# Designing a nanobody against a Lactococcus phage transcription repressor

The target is a phage transcription repressor from Lactococcus, and the sequence shown may be only one domain of it. The binder is a nanobody, numbered sequentially along its chain.

Target sequence: MDTQEHRAIIAANIKKYLQMSGIKQKDFASKIGIVPSTLSDYLNMRITPSQGVIQKMADILGVEKSDIDTTYKNKLSLNLDRLIDEALFYKKEIIEEKDREFFKKTLDAYFHSKNKN

Starting nanobody: QVQLQESGGGLVQAGGSLRLSCAASGTISSIRSMGWYRQAPGKQREWVAGITYDGTTDYADFVKGRFTISRDNAKNTVFLQMNSLKPEDTAVYYCNRGGFAPNLRFRPWGKGTQVTVSS

Modelled complex:
Amino acid sequence: MDTQEHRAIIAANIKKYLQMSGIKQKDFASKIGIVPSTLSDYLNMRITPSQGVIQKMADILGVEKSDIDTTYKNKLSLNLDRLIDEALFYKKEIIEEKDREFFKKTLDAYFHSKNKN
Amino acid sequence: QVQLQESGGGLVQAGGSLRLSCAASGTISSIRSMGWYRQAPGKQREWVAGITYDGTTDYADFVKGRFTISRDNAKNTVFLQMNSLKPEDTAVYYCNRGGFAPNLRFRPWGKGTQVTVSS
Repeated sequence: MDTQEHRAIIAANIKKYLQMSGIKQKDFASKIGIVPSTLSDYLNMRITPSQGVIQKMADILGVEKSDIDTTYKNKLSLNLDRLIDEALFYKKEIIEEKDREFFKKTLDAYFHSKNKN
Repeated sequence: QVQLQESGGGLVQAGGSLRLSCAASGTISSIRSMGWYRQAPGKQREWVAGITYDGTTDYADFVKGRFTISRDNAKNTVFLQMNSLKPEDTAVYYCNRGGFAPNLRFRPWGKGTQVTVSS
């Protein structure tokens, strides 16, 4: 994977989580401890953030470093509860808290009934 | 794998103080940022304050100068010191990961702790 592909992954994830968080870009730069032009350089793929900067970004956004730089993401031991808790969309539908609770309840009932055999 | 438990709420007269606690179980290093949120009856949950592992803090304007967020990493605990309380601070207070994010749609919420400020 070349440097521009890596920068594109990081920039896309920063944009995604920044938008989801509701934190303004100027405030985000200030909380990280960088000037706005440096953040602009990251978002426009002109430079690559250091691992320390990525960690600060993750802390402010409330995500993991591996959510921003997915090239470090090892195969997770995924379970359905975690996937539901972190789900934001199913196809084009927005998933809200009440939807997550319904999905979990439905799965519990299904597997409870299935396991009675 | 991190479980959070809010405590320290209660009934207090206007002008009084309370200290809320958010105890974490599990690995503290996975709780790099924490936030306090509150929800009054009939209103949407709103962000109150946030803190990172390295000590960066921020506050909503409506609590600036009155509330202080802090953490004790040895006790796996985050605190919210609430001074000069007003009746409009009455709400259920929640802690959660994502300490600076106004929107936390992707994380479950605990039971919270009730704060009631009488006039």

Every structure and every outcome described here is computed by a model; none has been measured in an experiment.

## Trial 1

Q: In the binder's CDR2 loop, T52 rests against the target's D59, while D54 only grazes the target's K56. If the starting design, our first running best, carried T52→S and D54→L, would its predicted binding to the target get stronger?

A: No, it is predicted to weaken instead, so neither edit is carried forward. The model does not settle on a placement for this variant, so no new contacts can be read. One plausible reason is that leucine gives up the negative charge D54 holds near the positively charged K56. The edits came together, so the loss cannot be pinned on either.

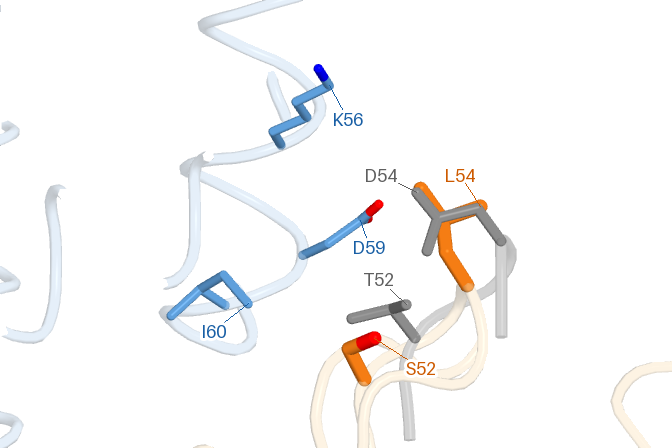
T52→S and D54→L near the target's K56, D59 and I60, with old side chains in gray, new ones in orange and target residues in blue. Here and below, any dashes link polar atoms that lie close in one sampled model; some don't hold up in repeat predictions, and the text doesn't count them.

## Trial 2

Q: Also in CDR2, T56 brushes the target's K31, and D58 lies against the same lysine and forms a salt bridge with it. Assess whether T56→N together with D58→E damages predicted binding to the target.

A: It does; binding is predicted to suffer, and the running best is unchanged. Again the variant has no reliable placement. Glutamate keeps the negative charge, so charge alone does not explain the result. Its longer side chain may suit the spot less well, though T56→N could share the blame.

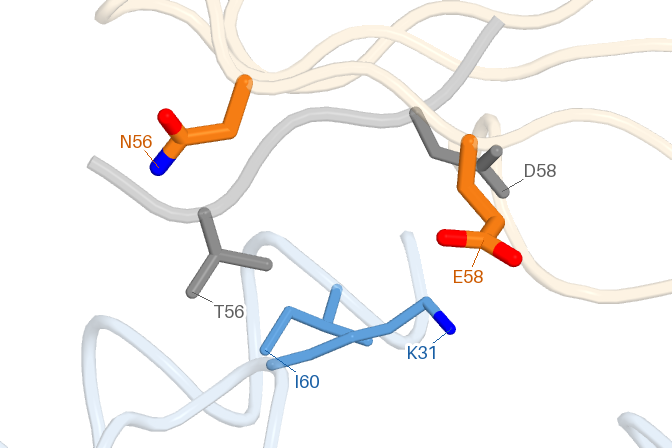
T56→N and D58→E beside the target's K31 and I60.

## Trial 3

Q: In CDR3, A101 sits on the target's S21 and P102 on its G22, while R105 has no lasting contact. I would be grateful to learn whether the variant with A101→L, P102→T and R105→W is expected to keep, gain or lose binding to the target.

A: It is likely to keep it, at about the same predicted level. That is no improvement, so the edits are not carried forward. L101 still meets S21 and adds L61, T102 trades its contact with G22 for a backbone-to-backbone hydrogen bond with S21, and W105 only skims M20. The small gains and losses may simply cancel.

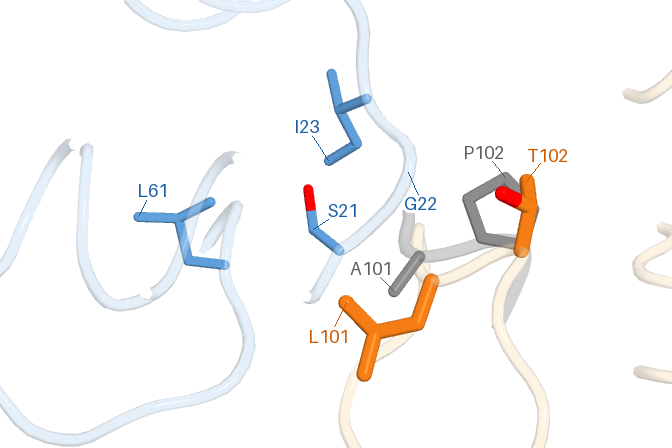
A101→L and P102→T near the target's S21, G22, I23 and L61.

## Trial 4

Q: T52 in CDR2 still rests on the target's D59, and F106 in CDR3 lies against M20, E86 and L88. Does the variant with T52→F and F106→G lose predicted affinity for the target?

A: Yes, affinity is predicted to be lost, and the running best stands. No dependable contacts can be read for the variant. Glycine has no side chain, so it cannot replace the aromatic contact F106 made with M20 and L88. Whether that or T52→F causes the loss is not separated here.

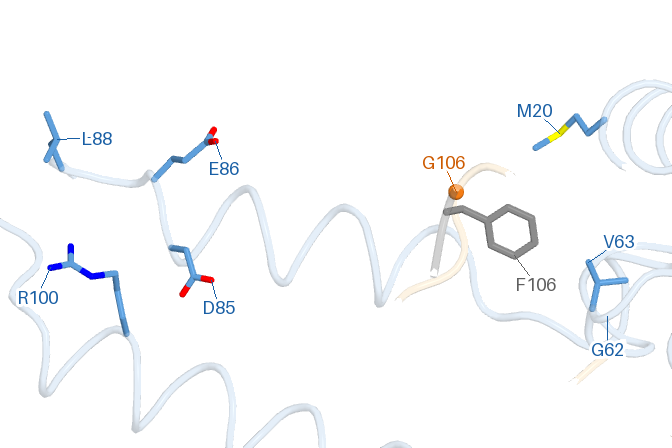
F106→G near target residues including M20, E86 and L88.

## Trial 5

Q: In CDR3, F100 covers the target's K31 and I60, and P102 touches G22. N103 uses its side chain to hydrogen-bond the backbone of M20 and shares a backbone-to-backbone hydrogen bond with S21. If the binder carried F100→L, P102→A and N103→L, would its predicted binding get stronger?

A: No, it is predicted to weaken instead, and nothing is carried forward. The model offers no trustworthy position for the variant. Leucine's nonpolar side chain cannot make the hydrogen bond that N103 gave to M20, which may contribute. With three edits at once, their shares are unknown.

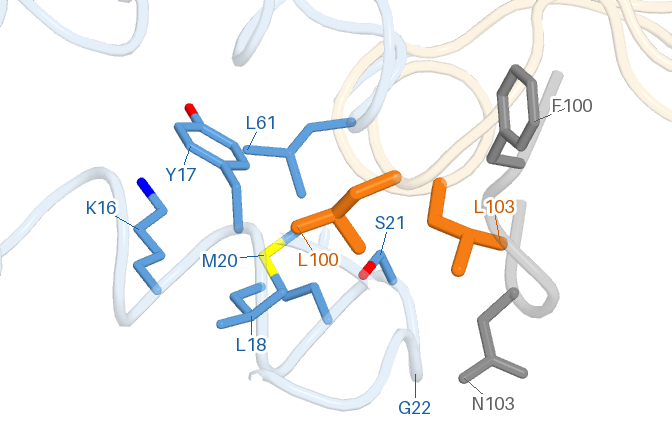
F100→L and N103→L, with the variant laid onto the earlier design's pose, near target residues including M20, S21 and L61.

## Trial 6

Q: Here T52, the CDR2 residue resting on the target's D59, changes by itself. Assess whether T52→F damages predicted binding to the target.

A: It does; binding is predicted to suffer, and T52 stays in the running best. The variant's placement is too uncertain to show what F52 touches. The much larger phenylalanine may not fit beside D59 in this version of the binder. Because the edit stands alone, it is enough to produce a predicted loss here, so the loss with T52→F and F106→G need not involve position 106.

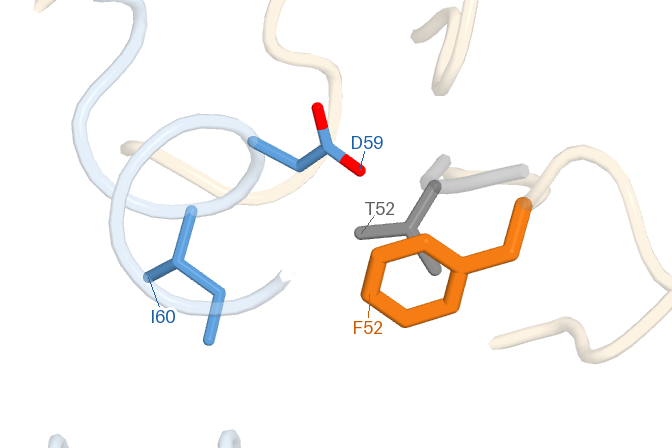
T52→F near the target's D59 and I60.

## Trial 7

Q: G99 and L104 are both in CDR3, and neither has a lasting contact with the target. I would be grateful to learn whether the variant with G99→F and L104→F is expected to keep, gain or lose binding to the target.

A: It is likely to gain binding, by a large predicted margin, and both edits are carried forward. The binder shifts on the target. F104 now meets Y17, M20, S21, L61 and V63, while F99 covers I60 and forms backbone-to-backbone hydrogen bonds with D59 and I60. W47 reaches K31, and F100 reaches I23 and D27. In exchange, A101 leaves S21, P102 leaves G22, and N103 loses its backbone bond to S21. The large nonpolar rings probably suit the nonpolar residues here, though the two edits' shares are unknown.

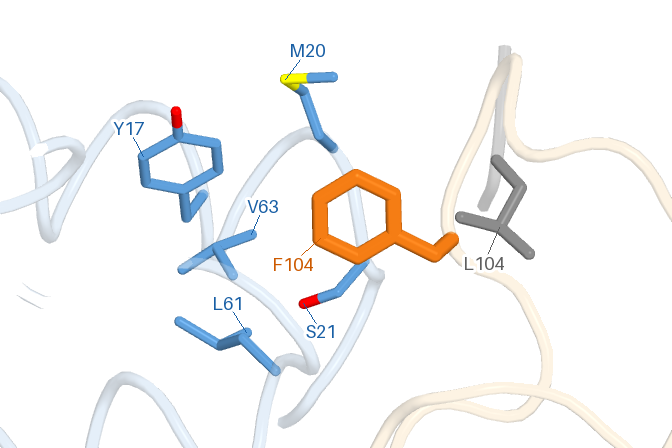
L104→F among the target's Y17, M20, S21, L61 and V63.

## Trial 8

Q: In the shifted pose, T52 in CDR2 no longer has a lasting contact with the target. Does the T52→F variant of this new running best lose predicted affinity?

A: Yes, affinity is predicted to be lost, and by a large margin, so T52 remains. F52 does find partners, touching the target's K56, D59 and I60, but F104 loses its contact with L61. That may be part of the cost, yet the contacts alone do not explain so large a drop.

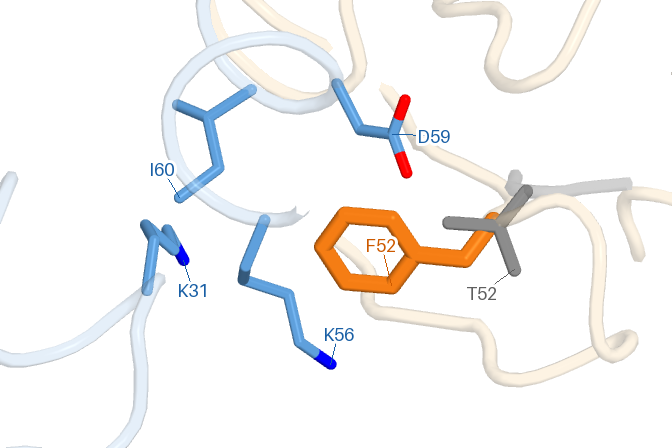
T52→F near the target's K31, K56, D59 and I60.

## Trial 9

Q: S33 in CDR1 rests on the target's D59 and hydrogen-bonds its backbone through the serine side chain. Y53 in CDR2 has no lasting contact, and F106 in CDR3 just grazes M20 and E97. If the binder carried S33→G, Y53→S and F106→G, would its predicted binding get stronger?

A: Yes, it is predicted to get stronger, and all three edits are carried forward. G33 hydrogen-bonds D59 through its own backbone, S53 bonds D59 through both backbone and side chain, and T52 rests on D59 again. G106 touches nothing steadily. R32 gives up its salt bridge with D59 and its contact with Q55, and F100 leaves D27. Small residues may allow a closer approach to D59, but no single edit can take the credit.

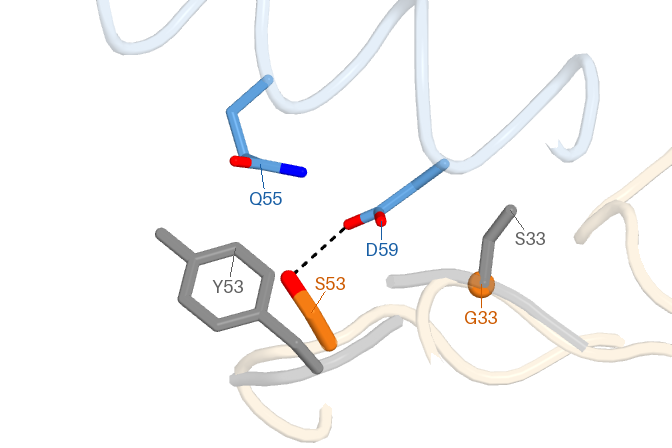
S33→G and Y53→S near the target's Q55 and D59, with the old binder laid onto the new pose.

## Trial 10

Q: T27 in CDR1 has no lasting contact, D58 in CDR2 holds a salt bridge with the target's K31, and R97 in CDR3 sits on G62. Assess whether T27→K, D58→N and R97→D together damage predicted binding.

A: They do; binding is predicted to suffer badly, and the running best is kept. The variant has no settled placement to inspect. Asparagine is uncharged, so it cannot maintain the salt bridge with K31, a likely part of the problem. This trial does not separate the three edits.

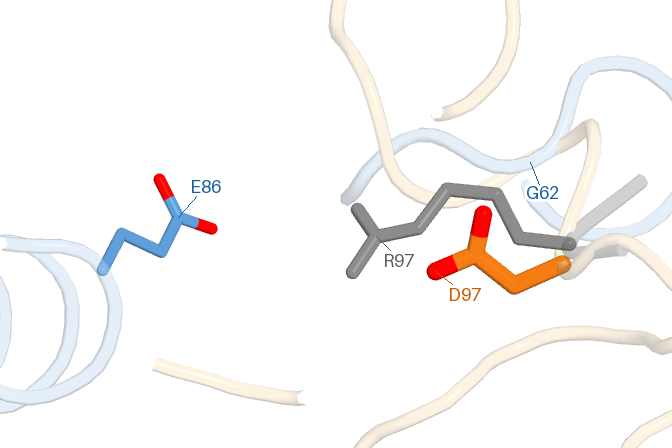
R97→D, with the variant laid onto the earlier design's pose, near the target's G62 and E86.

## Trial 11

Q: F100 in CDR3 covers the target's I23 and K31 and shares a backbone-to-backbone hydrogen bond with I60. I would be grateful to learn whether the F100→P variant is expected to keep, gain or lose binding.

A: It is likely to lose binding, by a large predicted margin, so F100 stays. The model cannot place the variant with any assurance. Proline is smaller, has no aromatic ring and has a backbone less able to hydrogen-bond, so it is a poor stand-in for phenylalanine. This is a single edit, so the predicted loss belongs to it.

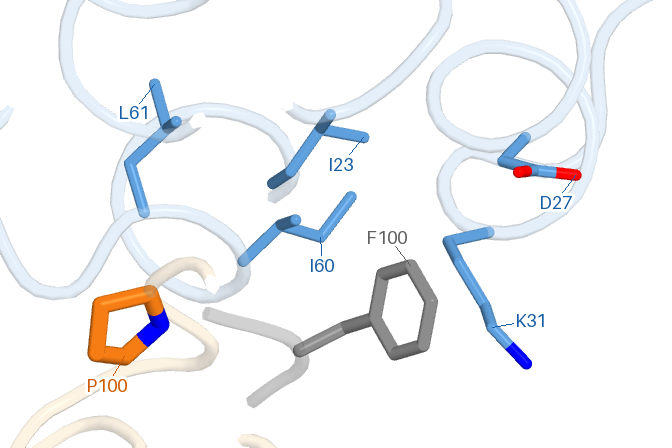
F100→P, with the variant laid onto the earlier design's pose, near the target's I23, D27, K31, I60 and L61.

## Trial 12

Q: In CDR3, F99 covers the target's I60 and forms backbone-to-backbone hydrogen bonds with D59 and I60. F100 covers I23 and K31 and has its own backbone bond to I60, while N103 grazes M20 and S21. Does the variant with F99→I, F100→Y and N103→G lose predicted affinity?

A: Yes, affinity is predicted to be lost, again by a large margin, and no edit is carried forward. The variant's contacts cannot be read. Tyrosine keeps the ring at position 100 but adds a polar hydroxyl, which may sit poorly near I23. The other two edits may matter as much.

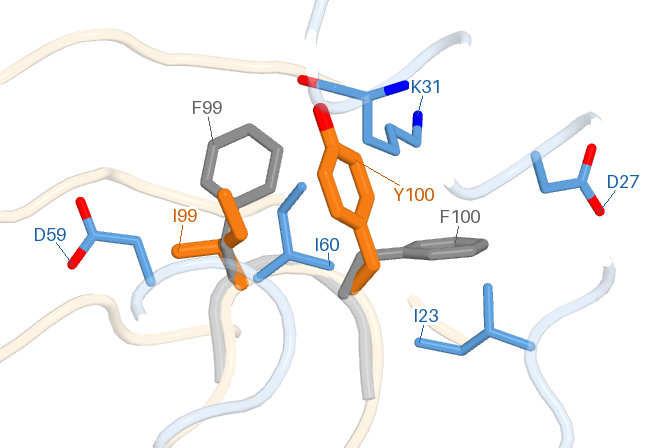
F99→I and F100→Y, with the variant laid onto the earlier design's pose, near the target's I23, D27, K31, D59 and I60.

## Trial 13

Q: D58 in CDR2 has a salt bridge with the target's K31, and this time it changes alone. If the binder carried D58→N, would its predicted binding to the target get stronger?

A: No, it is predicted to weaken instead, and by a large margin, so D58 stays. No firm placement emerges for the variant. Asparagine is close to aspartate in size but carries no charge, so the lost salt bridge is the likely reason. This edit alone could account for the loss seen when it was joined by T27→K and R97→D.

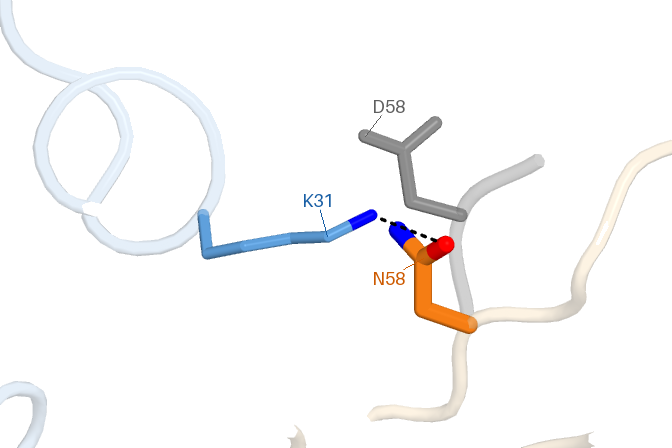
D58→N beside the target's K31.

## Trial 14

Q: In CDR1, R32 now forms a salt bridge with the target's E64, and G33 hydrogen-bonds D59 through its backbone. In CDR3, N103 grazes M20 and S21. Assess whether R32→N, G33→T and N103→D together damage predicted binding.

A: They do; binding is predicted to suffer by a large margin, and the running best is unchanged. The model leaves the variant's position unresolved. Uncharged asparagine cannot keep the salt bridge with E64, which may contribute, but the effects of the three edits remain tangled.

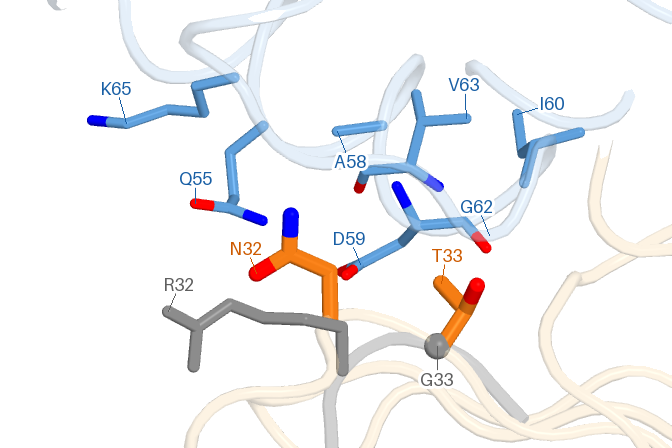
R32→N and G33→T, with the variant laid onto the earlier design's pose, near target residues including Q55, D59 and G62.

## Trial 15

Q: T52 in CDR2 rests on the target's D59 in the current running best. I would be grateful to learn whether the T52→F variant is now expected to keep, gain or lose binding.

A: It is likely to gain binding, a plain predicted improvement, and F52 is carried forward. It touches K56, D59 and I60, where threonine met only D59, so its larger side chain probably covers more of the target. The same edit was predicted to hurt two earlier versions, so its value depends on its surroundings. The smaller S53 next door may help make room, though no trial tests that.

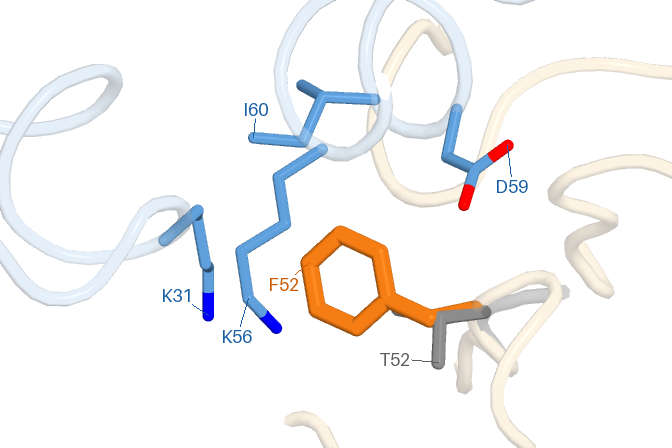
T52→F near the target's K31, K56, D59 and I60, with the old binder laid onto the new pose.

## Trial 16

Q: F52 in CDR2 touches the target's K56, D59 and I60, and its neighbor S53 bonds D59 through both backbone and side chain. A101 in CDR3 lies on L61. Does the variant with F52→R, S53→G and A101→F lose predicted affinity?

A: Yes, affinity is predicted to be lost, by a large margin, and none of the edits is carried forward. The variant gives no reliable contacts. Glycine has no side chain with which to keep S53's second bond to D59, a possible factor, but the three edits cannot be told apart.

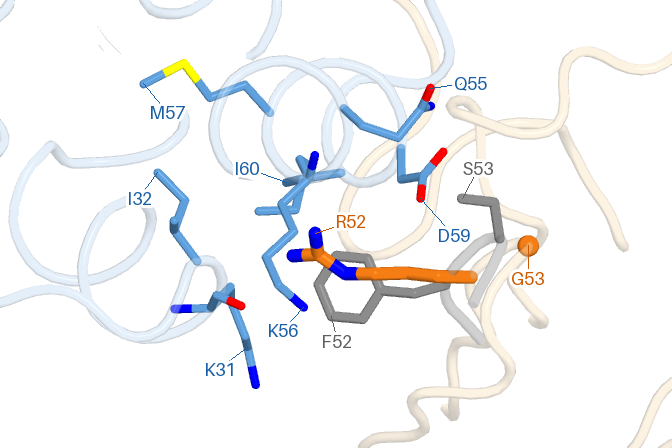
F52→R and S53→G, with the variant laid onto the earlier design's pose, near target residues including K31, K56, D59 and I60.

## The final design

The overall best is the running best that gained F52. It differs from the start by S33→G, T52→F, Y53→S, G99→F, L104→F and F106→G, and is predicted to bind far better.

Final nanobody: QVQLQESGGGLVQAGGSLRLSCAASGTISSIRGMGWYRQAPGKQREWVAGIFSDGTTDYADFVKGRFTISRDNAKNTVFLQMNSLKPEDTAVYYCNRGFFAPNFRGRPWGKGTQVTVSS

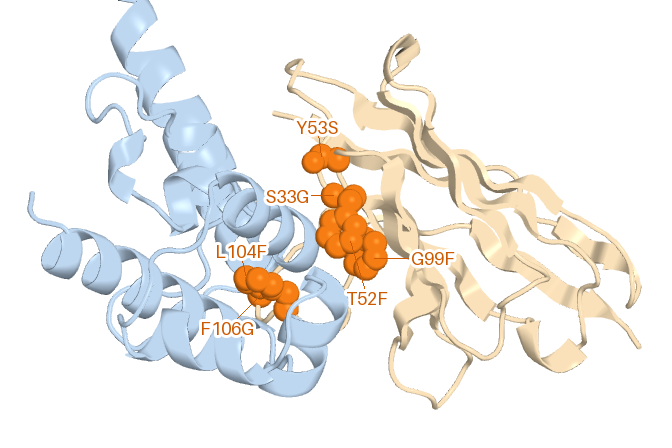
The whole final complex, with the target in pale blue, the binder in pale orange and the side chains that differ from the start as orange spheres.

## What this target wants from a binder

The predictions favor aromatic side chains in CDR3. F104 meets Y17, M20, S21, L61 and L88, F99 covers K31 and I60, and F100 covers I23 and K31. Proline at 100 is costly by itself; leucine and tyrosine there appear only in losing groups, so the case against them is weaker.

Position 58 needs a negative charge facing K31, preferably aspartate: asparagine alone brings a large predicted loss, and glutamate fell short alongside another edit. R32 facing E64 and D54 facing K56 also pair opposite charges, but neither was tested alone.

Around D59, small residues at 33 and 53 are favored, with glycine and serine in the final design. Position 52 favors phenylalanine only in that later setting. Glycine is tolerated at 106 there.

What to avoid is neutralizing D58, putting proline at 100, or assuming that an edit's effect carries over once the binder has shifted.